User: The target is an EthD domain-containing protein from Bacillales: MAKMVIMYEEPKDKEKFDEHYFNVHVPLGRNIPNIIKDSVHRVVGSQNTQLNLYLITILEFENMEKLQKAFASPEAKLAEEDGQNFFQYLEKPPIISIID

The starting antibody Fv is: VH: EVQLQESGPSLVKPSQTLSLTCSVTGDSITSSFWSWIRKFPGNKLEYMGYILSSGSTLYHPSLKSRISITRDTSKNQYYLQLNSVTTEDTATYYCARGSLDYWGQGTSVTVSS VL: DIVLTQSPATLSVTPGDSVSLSCRASQSVRKLLHWYQQKSHESPRLLIKYATQLHSGIPSRFSGSGSGTDFTLSINSVETEDFGMYFCQQIYDIDFTFGGGTKLEIK

Predicted complex (target, then binder):
């Protein structure tokens, strides 16, 4: 099992971020191969952090090899390039972690 | 207040190109993404496609071969071109912001010889 | 393509009645579903976002529920201005399909 965890801090424009993220970015991300499960979570609270976390996306893969192949794909490149369309609504880029 | 207004011909002949303009006030077209939707006789809505803040587009698969969405950021306008129209393209055409929270008033287009 | 089936096609009610309109998706769209109202001679109006979130400026008598494949728009005590067409739309897949609509009309 391998997961990619993508964490967004509170956008400077929440309404436009949500609009783009859910209508454009999430569907593009869903085209990335080998995803077993994708989920998007609103952050309702955080402790012991200076991060103002807003939204967390989790992508699950069978294993690390499948994750690496997925993010080498043209579909992943399109999803990454879509960042240029909604990063204008963010204060900071997302924090990306890979976990087992 | 965001306002959208469609403009263009109300009558187009079969095999011609339908060209529509959406004029936007109250928001910059580079600060969101923008859509075209049409409503056929009989109240059926169809999402046609969008143009992103980057200028990249996405089109409904059934229209992909004949649709083009473009923009002019200096005029704060975006455009629909639909090539090779038939009577089946007779509809009311709407422009709308993003998740369709703001709509234009619509423009009726008849495709007839 | 994700197909959205709205039922009933027409719903006849008296002002003051409470009603529920159904939208069923051919596959799960999670909560990525919006509801719109279109009155005669008007453009569509966004009512409910993401299955359950009331859009700004929409009266609280409107509410949405559901997740996955089955969604409901509820109108608590229908008012005369509520008559018209109601559409659901999925934003899960990139074709952003609409349902066929439900006409809410006076009995």
């Amino acid at each position: 099992m391998a997961k990619m965890v993508i964490m967004y801090e509170e956008p400077k424009d929440k309404e436009k971020f949500d609009e783009h993220y859910f209508n454009v970015h999430v569907p593009l991300g869903r085209n990335i191969p080998n995803i077993i499960k994708d989920s998007v979570h609103r952050v309702v609270g955080s402790q012991n952090t200076q991060l103002n976390l807003y939204l967390i996306t989790i992508l699950e893969f069978e294993n690390m090899e499948k994750l690496q192949k997925a993010f080498a794909s043209p579909e992943a490149k399109l999803a990454e390039e879509d960042g240029q369309n909604f990063f204008q609504y963010l204060e900071k880029p997302p924090i990306i972690s890979i976990i087992d | 207040e965001v306002q959208l207004q469609e403009s263009g011909p109300s009558l187009v002949k079969p095999s011609q190109t339908l060209s529509l303009t959406c004029s936007v006030t109250g928001d910059s077209i580079t600060s969101s993404f923008w859509s075209w939707i049409r409503k056929f006789p009989g109240n059926k809505l169809e999402y046609m496609g969008y143009i992103l803040s980057s200028g990249s587009t996405l089109y409904h698969p059934s229209l992909k071969s004949r649709i083009s969405i473009t923009r002019d950021t200096s005029k704060n306008q975006y455009y629909l071109q639909l090539n090779s129209v038939t009577t089946e393209d007779t509809a009311t055409y709407y422009c709308a912001r993003g998740s369709l929270d703001y709509w234009g008033q619509g423009t009726s287009v008849t495709v007839s010889s | 393509d994700i197909v959205l089936t709205q039922s009933p096609a027409t719903l006849s009610v008296t002002p003051g009645d409470s009603v529920s309109l159904s939208c069923r998706a051919s596959q799960s769209v999670r909560k990525l579903l919006h509801w719109y109202q279109q009155k005669s001679h008007e453009s569509p109006r966004l009512l409910i976002k993401y299955a359950t979130q009331l859009h700004s400026g929409i009266p609280s008598r409107f509410s949405g529920s559901g997740s996955g494949t089955d969604f409901t728009l509820s109108i608590n005590s229908v008012e005369t201005e509520d008559f018209g067409m109601y559409f659901c739309q999925q934003i899960y897949d990139i074709d952003f399909t609409f349902g066929g609509g439900t006409k809410l009309e006076i009995k």

How does it sit?

Reply: It lies mainly across target helices, with VH against K16, E19 to V24 and Q84 to Y89, and VL against F22, N23, P27, R30 and the strand residue D38. All structures and outcomes here are model predictions, plausible but untested by experiment.

Numbering is sequential along each chain. Binder residues carry VH or VL, and the rest are the target's. Each variant is compared with the reference, the best design so far.

User: VL Y50, in CDR-L2, rests against F22. Is the VL Y50F variant predicted to be a poorer binder than the start?

Reply: Yes, a poorer one. The model cannot place it reliably, so the effect of removing the hydroxyl is hard to explain.

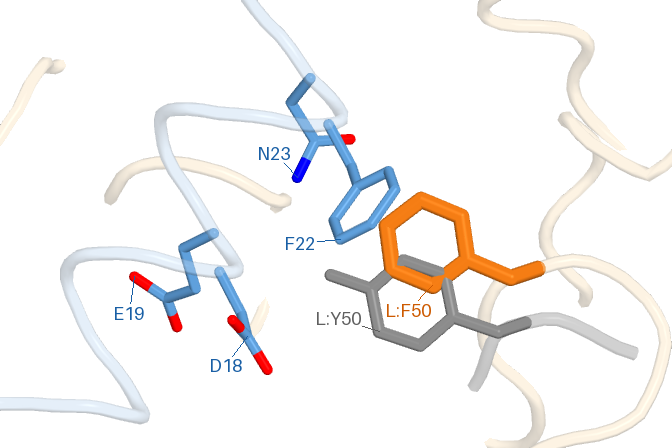
VL Y50F near target F22 and D18, with the old side chain gray, the new one orange and target residues blue. In every panel, a dashed line is a polar contact in that particular model; the text counts only contacts that most of the models share.

User: VL Y92, in CDR-L3, lies against target R30 and hydrogen-bonds to it. Can I order VL Y92K without losing binding?

Reply: No, predicted binding drops sharply, and no dependable pose emerges. Lysine gives up the ring and may be repelled by the arginine.

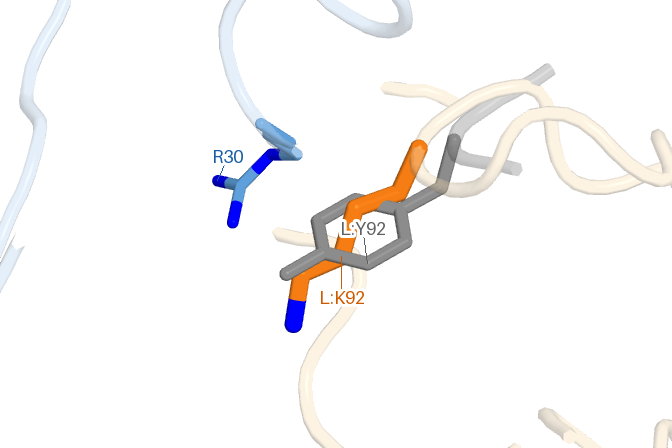
VL Y92K beside target R30.

User: VH S54, in CDR-H2, touches Q84 and hydrogen-bonds to N85, while VL I94, in CDR-L3, touches P27. Is VH S54N with VL I94L a predicted improvement?

Reply: Yes, and it becomes the reference. VH N54 adds a hydrogen bond to Q84 and keeps its backbone bond to N85, while VL L94 still meets P27. The longer amide may suit these polar neighbors, but neither substitution can take sole credit.

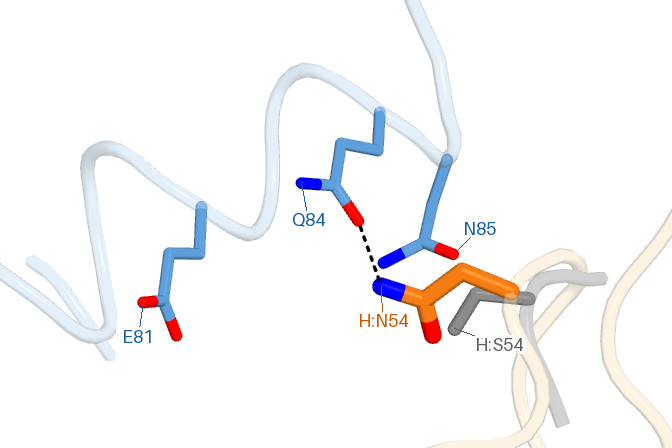
VH S54N with target E81, Q84 and N85.

User: In CDR-H1, VH D27 forms a salt bridge with K16, and VH S31 hydrogen-bonds to K16 and Y89. Is VH D27Q with VH S31F expected to bind more poorly?

Reply: Yes, much more poorly, with no reliable placement. Losing the charge pair or putting a ring into a polar spot could each be responsible.

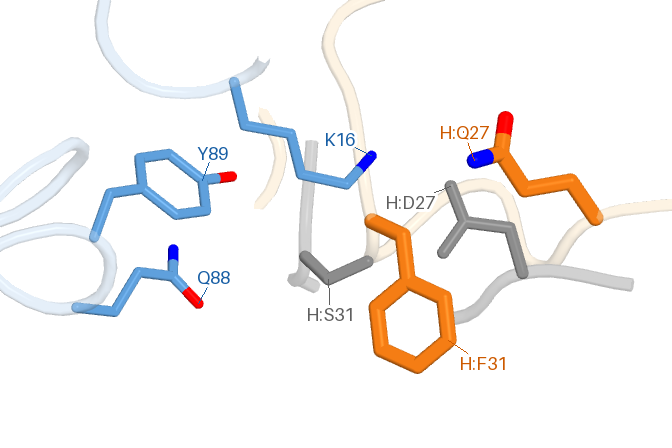
VH S31F and VH D27Q with target K16, Q88 and Y89.

User: VH S53, in CDR-H2, hydrogen-bonds to N85 and Q88, and VL Y92 still lies against target R30. Can I order VH S53A with VL Y92R and keep binding?

Reply: No, binding likely drops. VH A53 touches N85 but loses the hydrogen bonds. VL R92 keeps its backbone bond to target R30 but brings like charges together. Either could hurt.

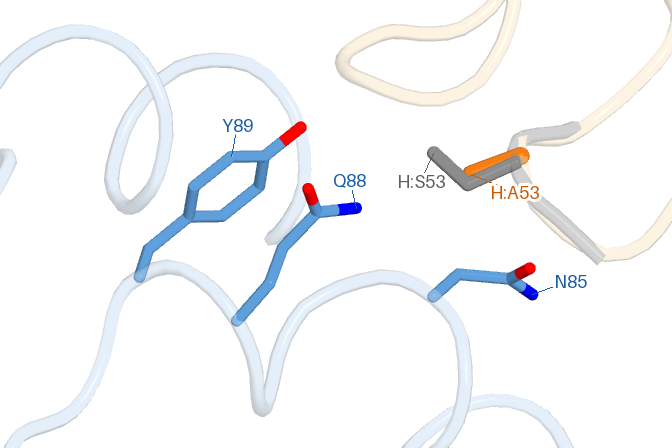
VH S53A with target N85, Q88 and Y89.

User: In the current reference, VL Y50 touches F22 and also hydrogen-bonds to the D18 backbone. Is VL Y50F a predicted improvement here?

Reply: No, it is roughly equal, and the reference stays. The ring still meets F22, so the lost hydrogen bond seems to matter little here. Given the earlier drop, the hydroxyl's value may depend on the surrounding design.

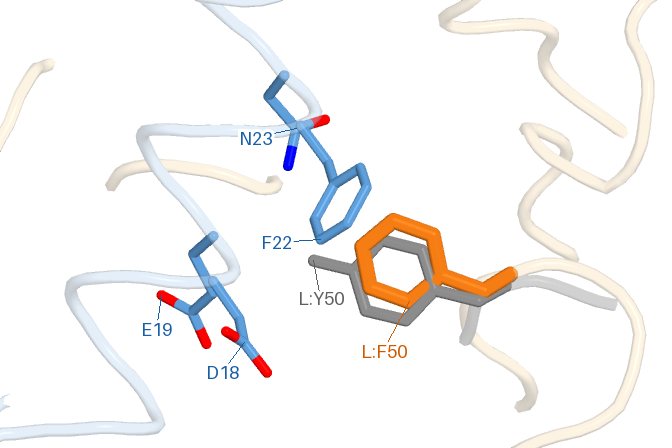
VL Y50F with target D18, E19, F22 and N23.

User: VH S31 bonds to K16 through its side chain, and to K16 and Y89 through its backbone. Is VH S31L alone predicted to be a poorer binder?

Reply: Yes, far poorer, and its pose is uncertain. Like phenylalanine, leucine is bulky and has no hydroxyl, which suggests this spot needs a small polar residue.

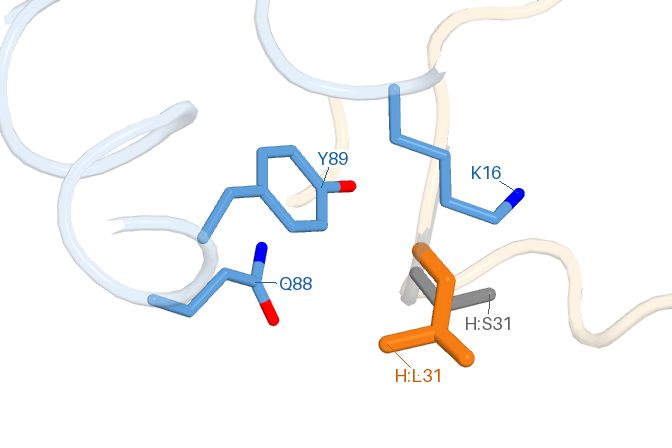
VH S31L with target K16, Q88 and Y89.

User: VL F96, in CDR-L3, presses against N23. Can I order VL F96V without worrying about binding?

Reply: Yes, binding should improve greatly, and this is the new reference. Valine makes no consistent target contact. VL I91 gains contact with F22, while VH F33 loses contact with E19 and VH S99 loses its backbone bond to it. Removing the ring may let the loops settle, though the contacts do not explain so large a gain.

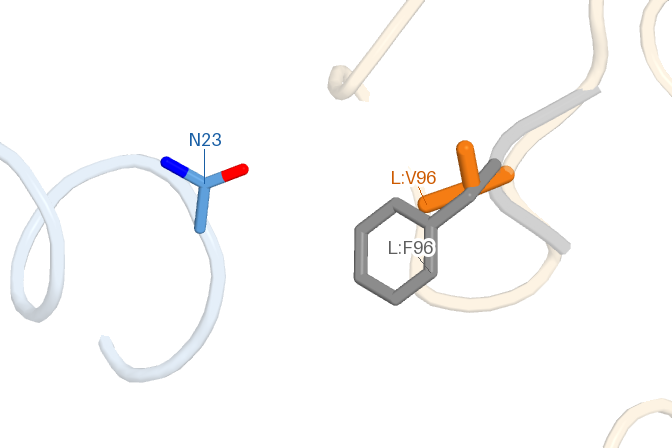
VL F96V near target N23.

User: VL L94 now touches both P27 and L28. Does the model rate VL L94H an improvement?

Reply: No, a step backward. Histidine keeps P27 but loses L28. This nonpolar patch probably suits leucine better than a polar ring.

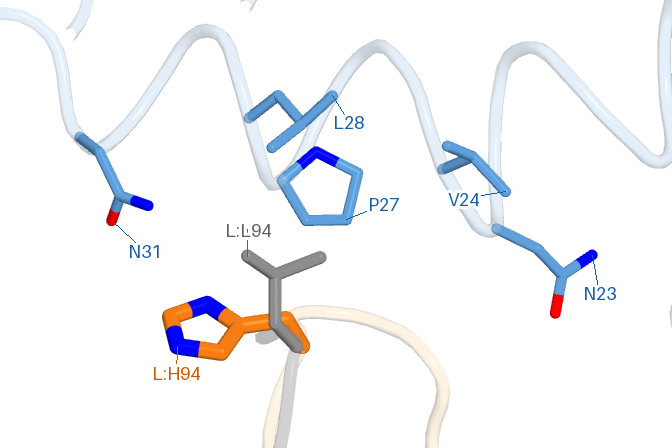
VL L94H with target V24, P27, L28 and N31.

User: VH T30, in CDR-H1, hydrogen-bonds to Q88 through its backbone. Is VH T30I expected to be a poorer binder?

Reply: Yes, a poorer one. The backbone bond survives, so the contacts leave the drop unexplained.

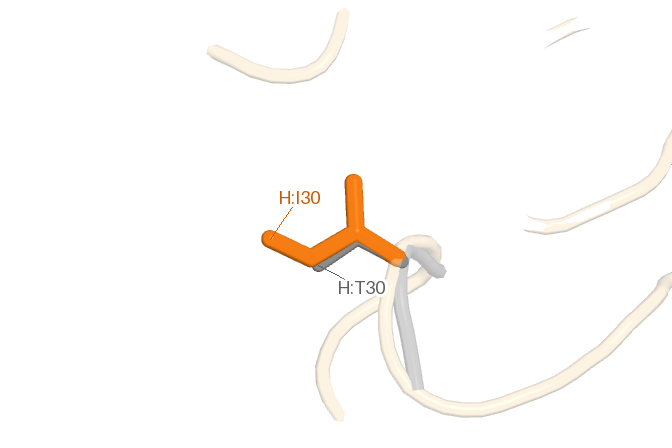
VH T30I, with no target residue close enough to be drawn.

User: VH Y50, in CDR-H2, sits against V24. Can I order VH Y50M without losing binding?

Reply: Yes, binding should improve, and this becomes the reference. Methionine only grazes V24, while VH F33 regains contact with E19. A slimmer, flexible side chain may give that neighboring ring room to settle.

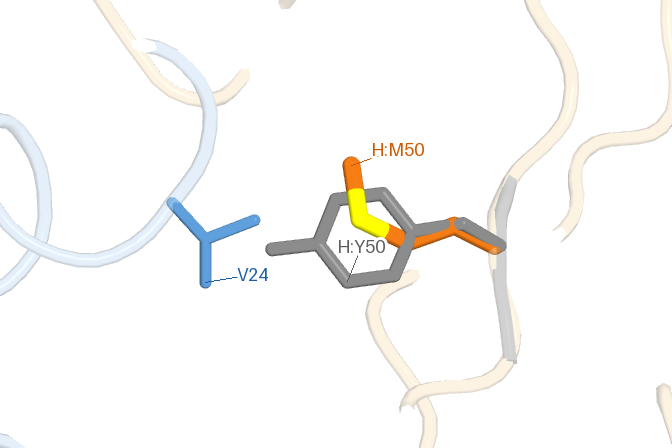
VH Y50M near target V24.

User: VH S53 hydrogen-bonds to N85 and Q88. Is VH S53G predicted to improve on the reference?

Reply: No, it is a step backward. Glycine loses those bonds and only brushes N85, although VH M50 makes fuller contact with V24. Together with the alanine variant, this suggests the hydroxyl matters.

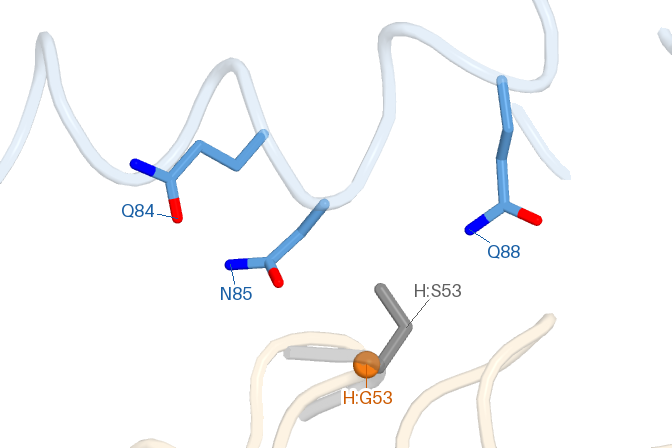
VH S53G with target Q84, N85 and Q88.

User: VH L52, in CDR-H2, nestles against V24 and N85. Is VH L52Y a poorer binder in the model?

Reply: Yes, far poorer. Tyrosine still touches both, and VL Y50 gains a bond to the D18 backbone, but VH S99 loses its hydrogen bond to E19. The larger ring may fit badly and shift the interface.

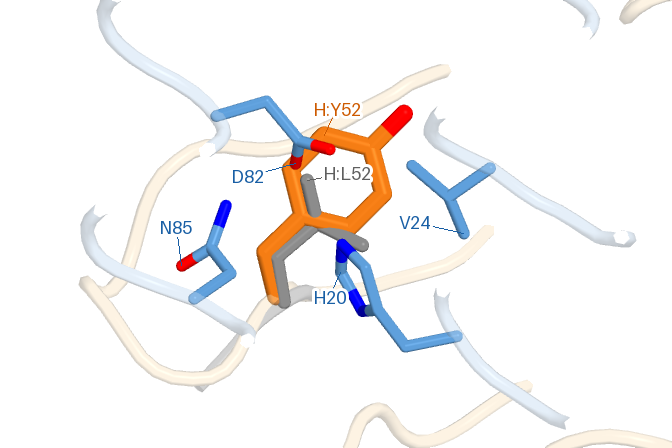
VH L52Y with target H20, V24, D82 and N85.

User: VH F33, in CDR-H1, covers E19, H20, N23 and V24, and VH N54 hydrogen-bonds to Q84 and N85. Can I order VH F33N with VH N54Y and keep binding?

Reply: No, binding likely falls steeply, and the model finds no trustworthy pose. One substitution removes a broad aromatic surface and the other replaces a well-bonded amide, so the cause cannot be assigned.

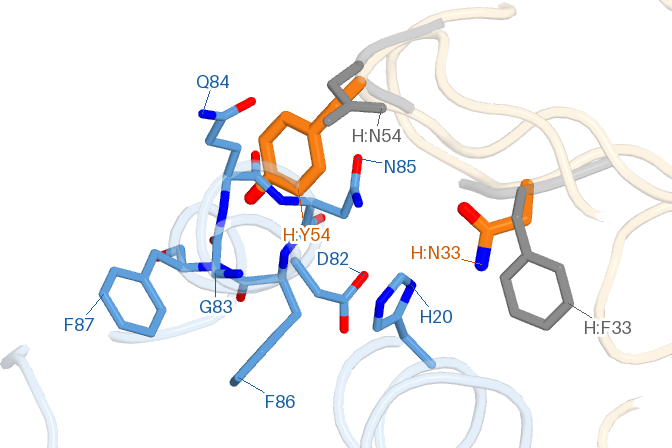
VH N54Y and VH F33N, overlaid on the reference pose, with target H20 and D82 through F87.

User: VH D27 pairs with K16, and VL I91, in CDR-L3, touches F22 and N23. Is VH D27W with VL I91L a predicted improvement?

Reply: No, a large step backward. Tryptophan leans on K16 without a salt bridge, and VH S31 loses its bonds to that lysine. VL L91 keeps N23 but loses F22. The disruption around K16 is a plausible cause, though both substitutions may contribute.

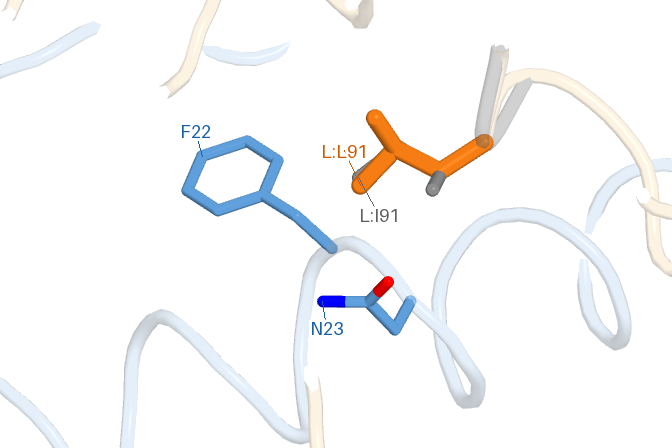
VL I91L with target F22 and N23.

User: Back at VH L52, which touches V24 and N85, is VH L52P expected to bind more poorly?

Reply: Yes, more poorly. Proline keeps N85 but loses V24, which VH M50 now contacts more fully. With tyrosine also worse, leucine's size and shape seem to suit this gap.

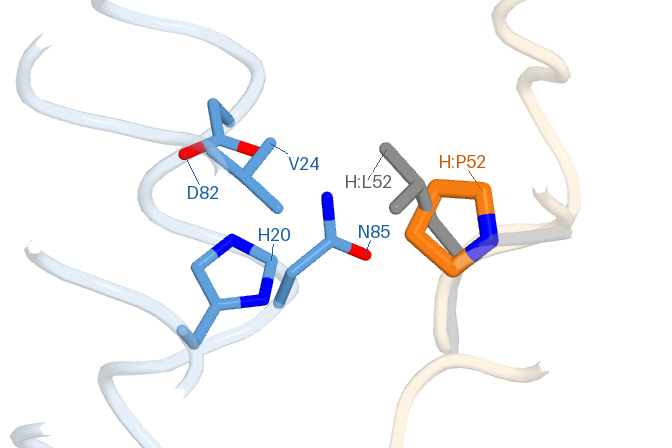
VH L52P with target H20, V24, D82 and N85.

User: Which design is best overall?

Reply: The one carrying VH Y50M, VH S54N, VL I94L and VL F96V, which is predicted to bind far better than the start, with a confidently modelled interface: VH: EVQLQESGPSLVKPSQTLSLTCSVTGDSITSSFWSWIRKFPGNKLEYMGMILSNGSTLYHPSLKSRISITRDTSKNQYYLQLNSVTTEDTATYYCARGSLDYWGQGTSVTVSS VL: DIVLTQSPATLSVTPGDSVSLSCRASQSVRKLLHWYQQKSHESPRLLIKYATQLHSGIPSRFSGSGSGTDFTLSINSVETEDFGMYFCQQIYDLDVTFGGGTKLEIK

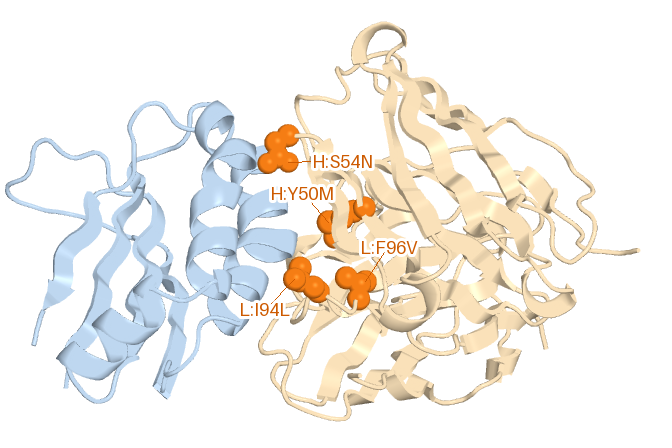
The final complex, with the target pale blue, the binder pale orange and side chains that differ from the start as orange spheres.

User: What does this target want from a binder?

Reply: The predictions favor polar partners around K16 and Q84 to Y89. That means a small serine at VH 31, a hydroxyl at VH 53, and probably an acid at VH 27 and an amide at VH 54, though those last two change only alongside other substitutions. Threonine is preferred to isoleucine at VH 30.

Along the helical surface from E19 to L28, they favor well-fitted nonpolar side chains: leucine at VH 52 for V24, leucine at VL 94 for P27 and L28, and a ring at VL 50 for F22. VH F33 and VL I91 also look worth keeping, again on evidence from paired substitutions. More contact is not always better, since valine at VL 96 and methionine at VH 50 both outperform aromatic rings while touching the target less.

At target R30, the predictions favor tyrosine at VL 92. They disfavor a positive charge there, bulky nonpolar residues at VH 31, and tyrosine or proline at VH 52.